# Tuning a nanobody against an Acinetobacter RidA protein

The target is a RidA family protein from Acinetobacter. The site is a helical stretch and its neighbouring loops, where acidic side chains sit beside exposed hydrophobic ones.

Target sequence: MTFSNPDIGYFEQDLFDAFSFSQIAETEHMVFFSGVAPLKGGLADLQLIGSNSSEQLSFVLDIIEKCLKHSNLEKKNIIAWTFYTTDIQEFAAKASPVLNQWLEGHKPTSTTVEVSGLIHPEQTIEITVTALRT

Starting nanobody (VHH): EVQLVESGGGLVQPGGSLTLSCAASGFDLKDYYNAWYRQAPGKKRELVAGIGGDGSTTYMDSVKGRFTISRDNAKNSVYLQMNSLRAEDTAVYYCAAANFFSKRSPGLYVYWGQGTLVTVSS

Structure prediction before any mutation:
């Protein structure tokens, strides 16, 4: 079992140390990503990426793709993902076309929930991912 | 009235040693991730060393083996022992404490001290 925090333009190591988490956990068959947020940097310079929900989603999907590549996986290896949003009506109206295009026909299991808040007050989305090696 | 106050900075010759101290008031350091950062003129503030609530430590590569971070929970203080100092270690050193808790809302909260200057004259 391997835990890693790849250098992919996401969080700096001091965040992982400060809050005791890893970005990627890998076993022989399964790969798990911590929730990916539209945030970047470390304790000294943490910043929100994206001025709206669409830009935030775009960044989150880019980070997920980089995590997949780090683990030598592709989008089709995603078996399950969960969406946490602060505005489920806006998510339902605007996110589906972006997600459908990004998935390129792949259809993982999916859960979408509305939450009262995420770690940054202007953050609108966070996505957890479970992937399977084939 | 949360405060972090650094002390122990000064002028030192290359190869010398200094101990920086950071005293916290208004909160318990053991409930936070504690770290020392430094900022040289014209450069980004960078992590030097960190210590978690469980006592685990991390160091930037250039200070490993020369610097040691420690925490004294009874004195509510964190320390940075700096040995074998080099001109490149010249910077303002900042104490930081971070966790997710807030009185008003959940979120990342980072407290910073005012800094203490370390000068290593060559």
């Amino acid at each position: 079992m391997t835990f890693s925090n790849p250098d992919i333009g996401y969080f700096e190591q001091d965040l992982f140390d400060a809050f005791s988490f890893s970005q990627i956990a890998e076993t022989e068959h399964m790969v798990f990503f911590s929730g990916v947020a539209p945030l970047k940097g470390g304790l000294a310079d943490l910043q929100l990426i994206g001025s709206n929900s669409s830009e935030q989603l775009s960044f989150v999907l880019d980070i997920i793709e980089k995590c997949l590549k780090h683990s030598n996986l592709e989008k089709k290896n995603i078996i399950a993902w969960t969406f946490y949003t602060t505005d489920i009506q806006e998510f339902a109206a605007k996110a589906s076309p972006v997600l459908n295009q990004w998935l390129e026909g792949h259809k993982p299991t999916s859960t979408t929930v509305e939450v009262s808040g995420l770690i940054h007050p202007e953050q609108t989305i966070e996505i957890t991912v479970t992937a399977l090696r084939t | 009235e949360v405060q972090l106050v650094e002390s122990g900075g000064g002028l030192v010759q290359p190869g010398g040693s200094l101990t920086l101290s950071c005293a916290a008031s208004g909160f318990d350091l053991k409930d936070y991730y504690n770290a020392w950062y430094r900022q040289a003129p014209g450069k980004k503030r960078e992590l030097v060393a960190g210590i978690g609530g469980d006592g685990s430590t991390t160091y930037m590569d250039s200070v490993k083996g020369r610097f040691t971070i420690s925490r004294d929970n009874a004195k509510n203080s964190v320390y940075l022992q700096m040995n074998s100092l080099r001109a490149e270690d010249t910077a303002v050193y900042y104490c930081a404490a971070a966790n997710f808790f807030s009185k008003r809302s959940p979120g990342l909260y980072v407290y910073w001290g005012q800094g203490t200057l370390v000068t290593v004259s060559s």

Nothing here is measured, as every structure and outcome is a computed prediction. Numbering runs sequentially along each chain and follows no antibody scheme.

In the starting model, the binder's Y33 in CDR1 rests on target D17, A18 and L43, while T58 in CDR2 hydrogen bonds to target D17. CDR3 residues A98, F100 and L108 together cover target F19, L43, L46 and I119. From the framework, Y37 and L47 meet target D14, K44 forms a salt bridge with target D45, and W112 lies against target A44.

Each round mutates the best design so far, which I call the incumbent. All mutations are in the binder.

## CDR1 position 33 and CDR3 position 100

Round 1 is Y33R, replacing the ring that rests on target D17, A18 and L43. The variant is predicted to perform worse than the incumbent. It has no reliable placement on the target, so its contacts are unknown. Arginine looks like a natural partner for an aspartate, but it probably makes a poor substitute for a ring against the neighbouring alanine and leucine.

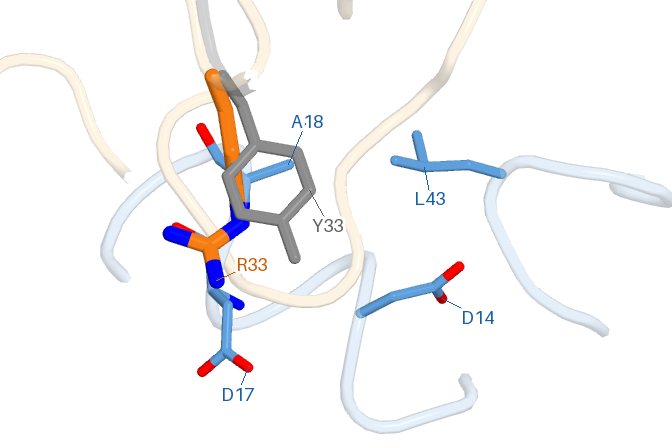
Y33R, overlaid on the earlier design's pose, with the old side chain in gray, the new one in orange, and target D14, D17, A18 and L43 in blue. Only one of the repeated predictions is pictured each time, with dashes for its possible hydrogen bonds; the discussion ignores those that don't recur across predictions.

Round 2, Y33K+G107Y, changes the same tyrosine along with a CDR3 glycine that grazes target I119. The computed verdict is strongly destabilizing for binding. Again the model cannot place the binder with confidence. Losing the ring is a plausible cause, but the added bulk at 107 could also matter.

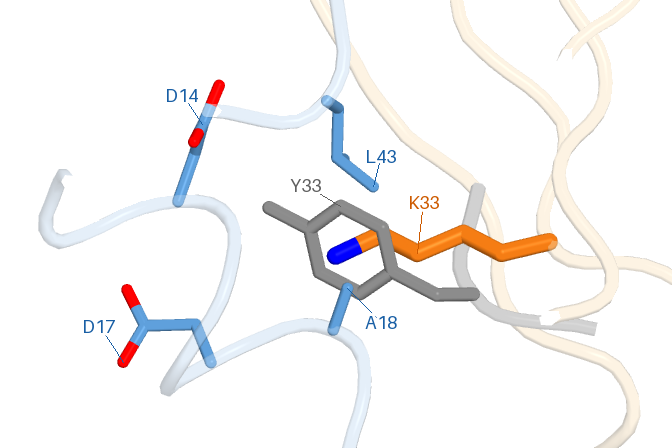
Y33K beside target D14, D17, A18 and L43.

Round 3 tries Y33W at that same contact with target D17, A18 and L43. Predicted affinity probably rises, and this variant becomes the incumbent. Tryptophan keeps the same partners, so its broader ring system presumably covers them more fully.

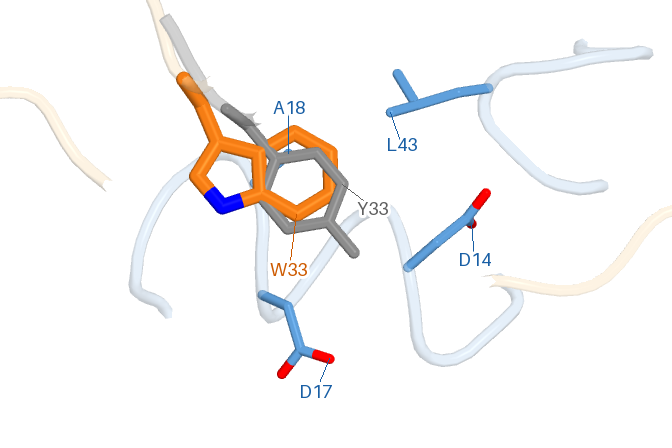
Y33W beside target D14, D17, A18 and L43.

Round 4, W33L+F100R, replaces that tryptophan and the CDR3 phenylalanine lying on target F19 and I119. The modelled variant performs far worse than the incumbent. No dependable pose emerges. Either change could be responsible, since one shrinks a packing surface and the other brings a charge to a hydrophobic patch.

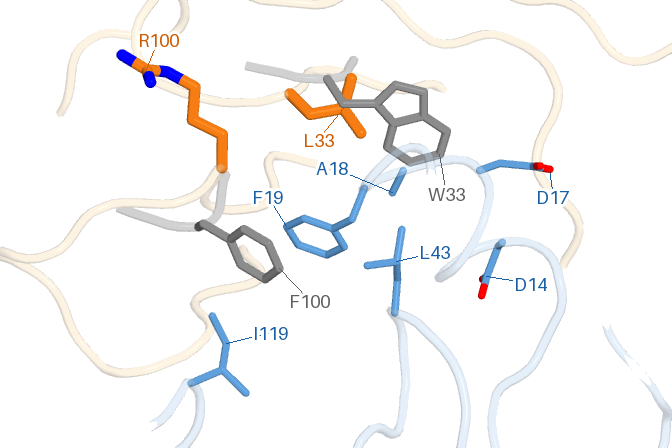
W33L+F100R with target D14, D17, A18, F19, L43 and I119.

Round 5 is F100V alone, changing the side chain on target F19 and I119. The prediction is roughly neutral for binding, so F100 stays. Valine reaches both residues, which suggests that this patch needs hydrophobic contact but not necessarily a ring.

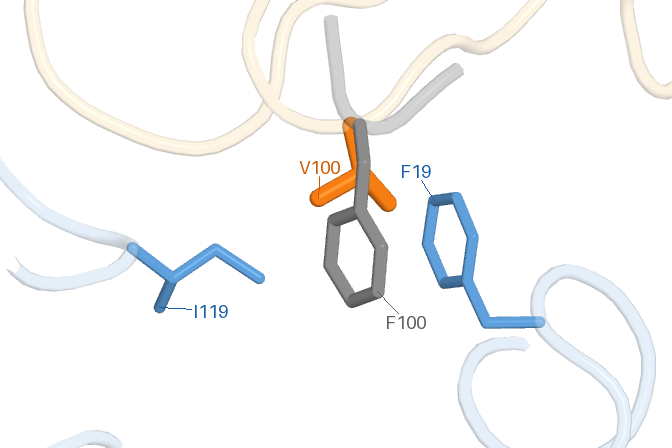
F100V with target F19 and I119.

Round 6, W33G, removes the side chain covering target D17, A18 and L43. Predicted affinity probably sinks far below the incumbent's. The binder has no convincing position on the target, as one might expect if the tryptophan is an anchor.

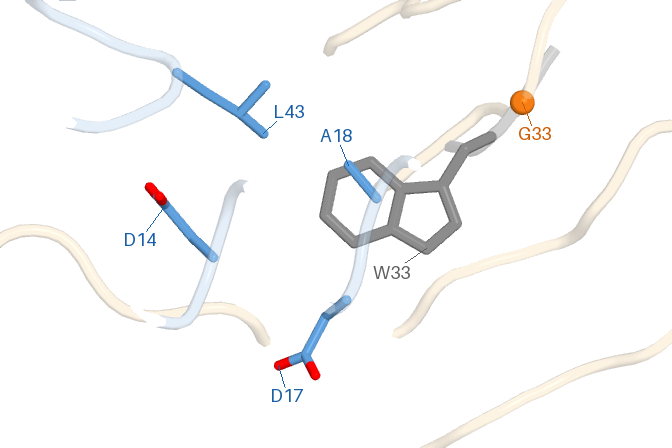
W33G near target D14, D17, A18 and L43.

Round 7 makes W33L by itself at the same contact. In the prediction it performs far worse than the incumbent, again without a trustworthy pose. This mutation is therefore enough for a large loss, and round 4 says little about F100R. Hydrophobicity alone seems insufficient at 33, where a broad, flat surface probably matters.

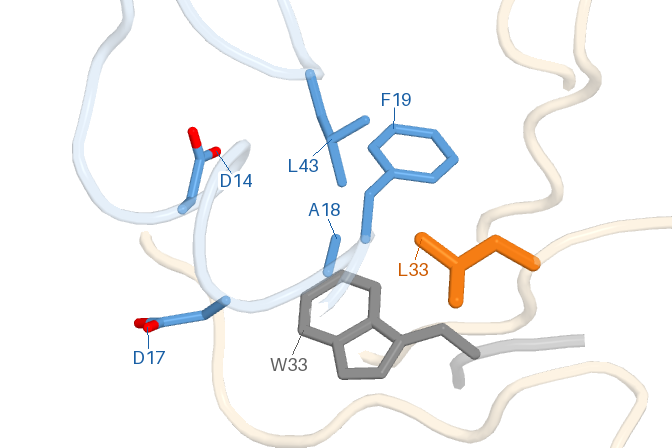
W33L near target D14, D17, A18, F19 and L43.

## CDR3 positions 108 and 110

Round 8 is L108I, at a leucine that touches target F19 and L43 in the incumbent. The computed verdict is stabilizing for binding, and I108 is carried forward. Isoleucine keeps target F19 but trades L43 for I119. The two side chains are isomers, so the gain likely comes from shape, with branching nearer the backbone suiting this surface.

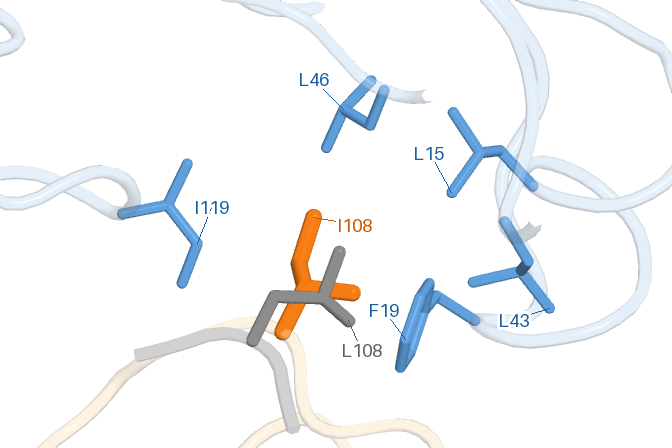
L108I among target L15, F19, L43, L46 and I119.

Round 9, V110L, lengthens a side chain that sits against target L43. Modelled affinity probably falls below the incumbent's, so valine stays. Leucine touches the same residue, and the contacts do not explain the drop.

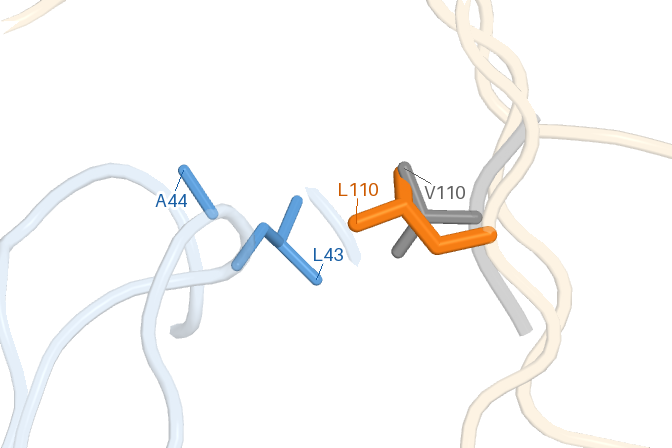
V110L with target L43 and A44.

## Across the CDRs, from target D17 to I119

Round 10 is T58N+F100I+G107E. In the incumbent, T58 leans on target D17, F100 covers target F19 and I119, and G107 brushes target I119. The combination is predicted to perform worse and is dropped. N58 hydrogen bonds to target D17 and I100 keeps the phenylalanine's partners, but E107 finds no lasting contact and the binder's I108 loses target I119. Replacing glycine may disturb the loop, although no single mutation can be blamed. A new hydrogen bond does not guarantee a better design.

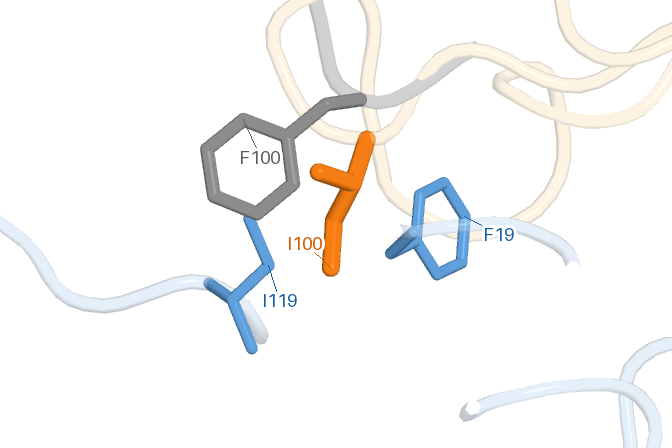
F100I beside target F19 and I119.

Round 11, N99R+F100I+Y109E, stays within CDR3. N99 only skims target F19, F100 lies on target F19 and I119, and Y109 has no consistent partner on the target. The set is predicted to stabilize binding, and all three mutations enter the incumbent. R99 remains marginal, I100 keeps both contacts and E109 stays off the target, while the binder's A98 gains contact with target F19. The benefit may come indirectly through loop shape, but this round cannot divide the credit.

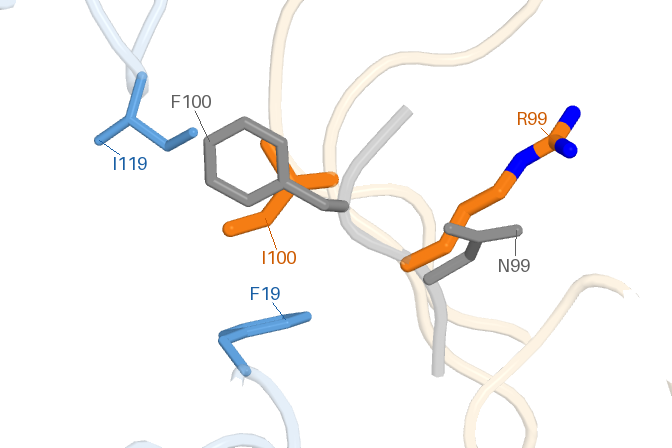
N99R+F100I beside target F19 and I119.

Round 12 is W33M, back at the CDR1 contact with target D17, A18 and L43. Computed affinity probably drops far below the incumbent's, and the binder's placement is uncertain. Methionine is hydrophobic but narrow and flexible, so the result supports the idea that this position needs an aromatic face.

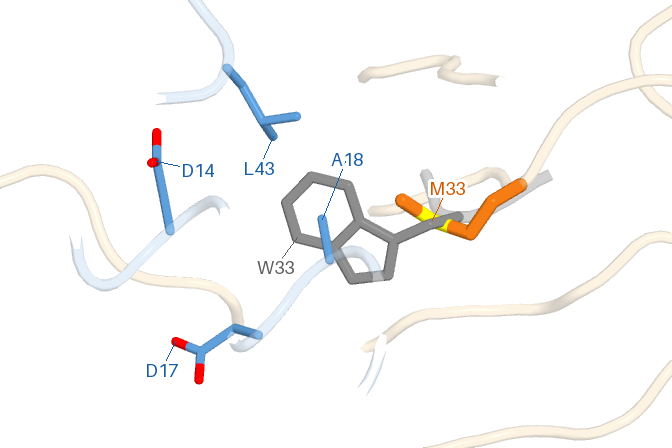
W33M with target D14, D17, A18 and L43.

Round 13, T58V+F101S, changes a CDR2 threonine that now only grazes target D17 and a CDR3 phenylalanine at the edge of target I119. The variant is predicted to outperform the incumbent and replaces it. V58 sits against target D17, while S101 makes no persistent contact. Valine has a methyl in place of threonine's hydroxyl and may fit against the aspartate's carbon atoms, though removing a little-used ring at 101 could equally contribute.

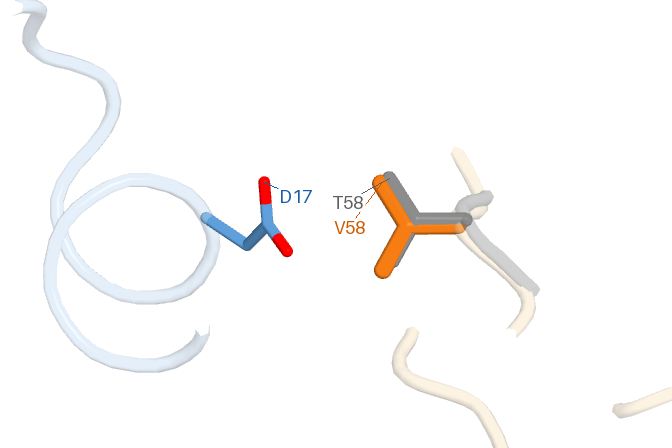
T58V next to target D17.

Round 14 is I100W+P106L+G107E, all in CDR3. I100 rests on target F19 and I119, P106 lightly touches target L118 and I119, and G107 just reaches target I119. The modelled effect is destabilizing for binding, so none is kept. W100 retains both partners, L106 settles on target I119 and E107 stays peripheral. Target L43 gains the binder's I108 but loses its Y37. Extra bulk may shift the interface, or the loop may miss the backbone geometry of proline and glycine.

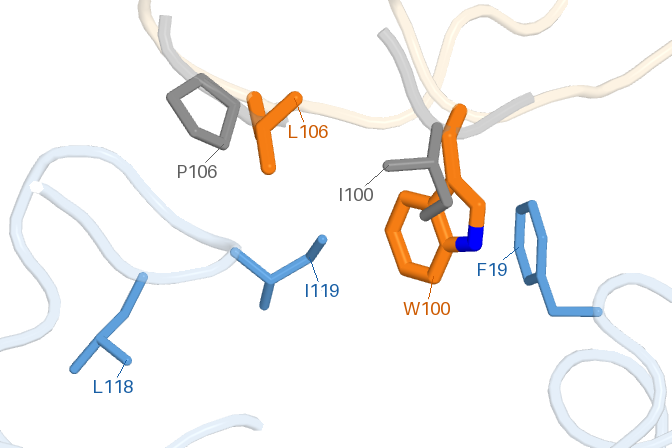
I100W+P106L with target F19, L118 and I119.

## Around target F19, L43 and I119

Round 15, N34L+G107H, changes a CDR1 asparagine with no stable target contact and the glycine that brushes target I119. Predicted affinity probably stays level, and the incumbent is retained. Neither new side chain engages the target more than the old one. Target L43 picks up the binder's W112 while losing its Y37 and V110. At least in this pairing, glycine at 107 appears replaceable.

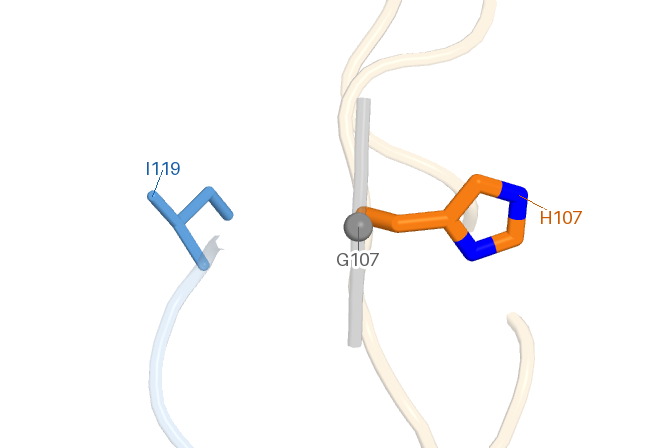
G107H near target I119.

Round 16 is R99N, restoring the starting residue where arginine only skims target F19. The variant is predicted to perform worse than the incumbent, so R99 stays. Asparagine's contact is just as faint, but the binder's Y37 loses target L43 and its K44 loses the salt bridge to target D45. This single change indicates that arginine contributes in this background, perhaps by shaping CDR3 or through general attraction to an acidic target.

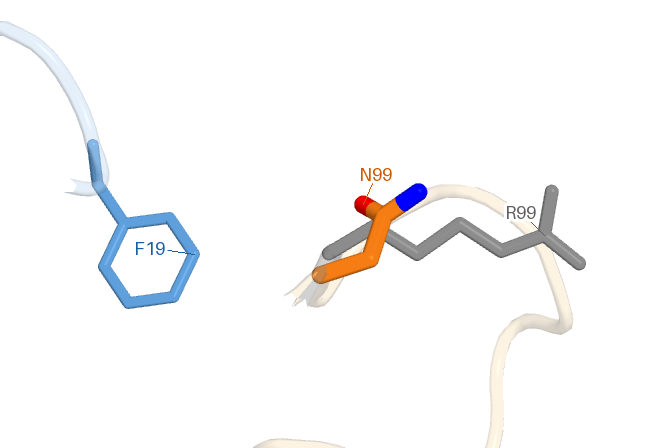
R99N near target F19.

Round 17 repeats V110L on the current incumbent, where valine still lies against target L43. The computed verdict is about neutral for binding, and valine is kept. Leucine again meets the same residue. Since this mutation loses in round 9, its effect seems to depend on the surrounding sequence.

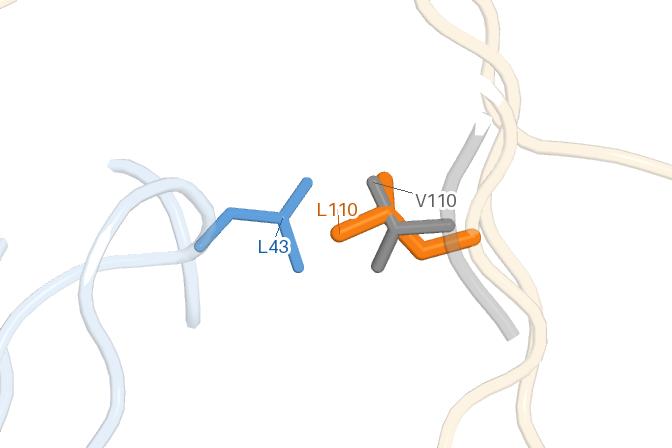
V110L next to target L43.

## The interface as a whole

The best design is the one from round 13, carrying Y33W+T58V+N99R+F100I+F101S+L108I+Y109E. It is predicted to be far better than the starting nanobody, and its interface is modelled with confidence.

Final sequence: EVQLVESGGGLVQPGGSLTLSCAASGFDLKDYWNAWYRQAPGKKRELVAGIGGDGSTVYMDSVKGRFTISRDNAKNSVYLQMNSLRAEDTAVYYCAAARISSKRSPGIEVYWGQGTLVTVSS

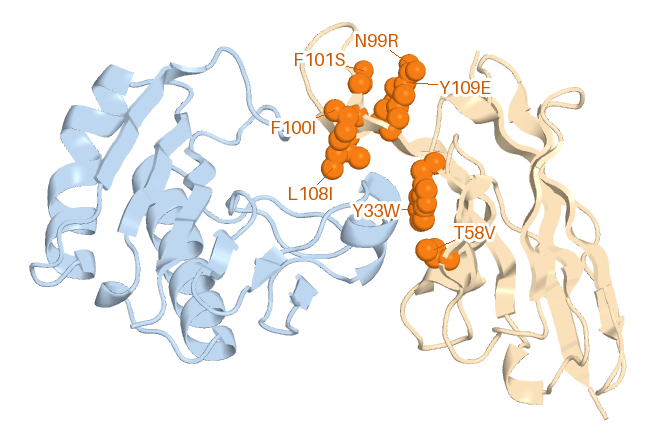
The final complex, with the target in pale blue, the binder in pale orange, and side chains that differ from the start as orange spheres.

Above all, the predictions favor a large aromatic at binder position 33, covering target D17, A18 and L43, with tryptophan ahead of tyrosine. Over target F19 and I119 they favor compact hydrophobic side chains: isoleucine beats leucine at binder position 108, and valine or isoleucine can stand in for phenylalanine at 100. Arginine is preferred to asparagine at 99 despite little direct contact. The binder's V58, S101 and E109 are supported only as parts of combinations.

The rest of the modelled interface comes from unchanged binder residues. A98 and V110 sit on target L43, Y37 hydrogen bonds to target D14 and also reaches target L43, L47 rests on target D14, K44 pairs with target E12 and D45, and W112 covers target A44. Of these, only V110 is varied, and leucine offers no gain there.

The predictions argue against small, aliphatic or positively charged residues at binder position 33, however inviting the nearby aspartates look. Glutamate at 107 and added bulk at 100 and 106 deserve milder caution, since they appear only in losing combinations and are never tested alone.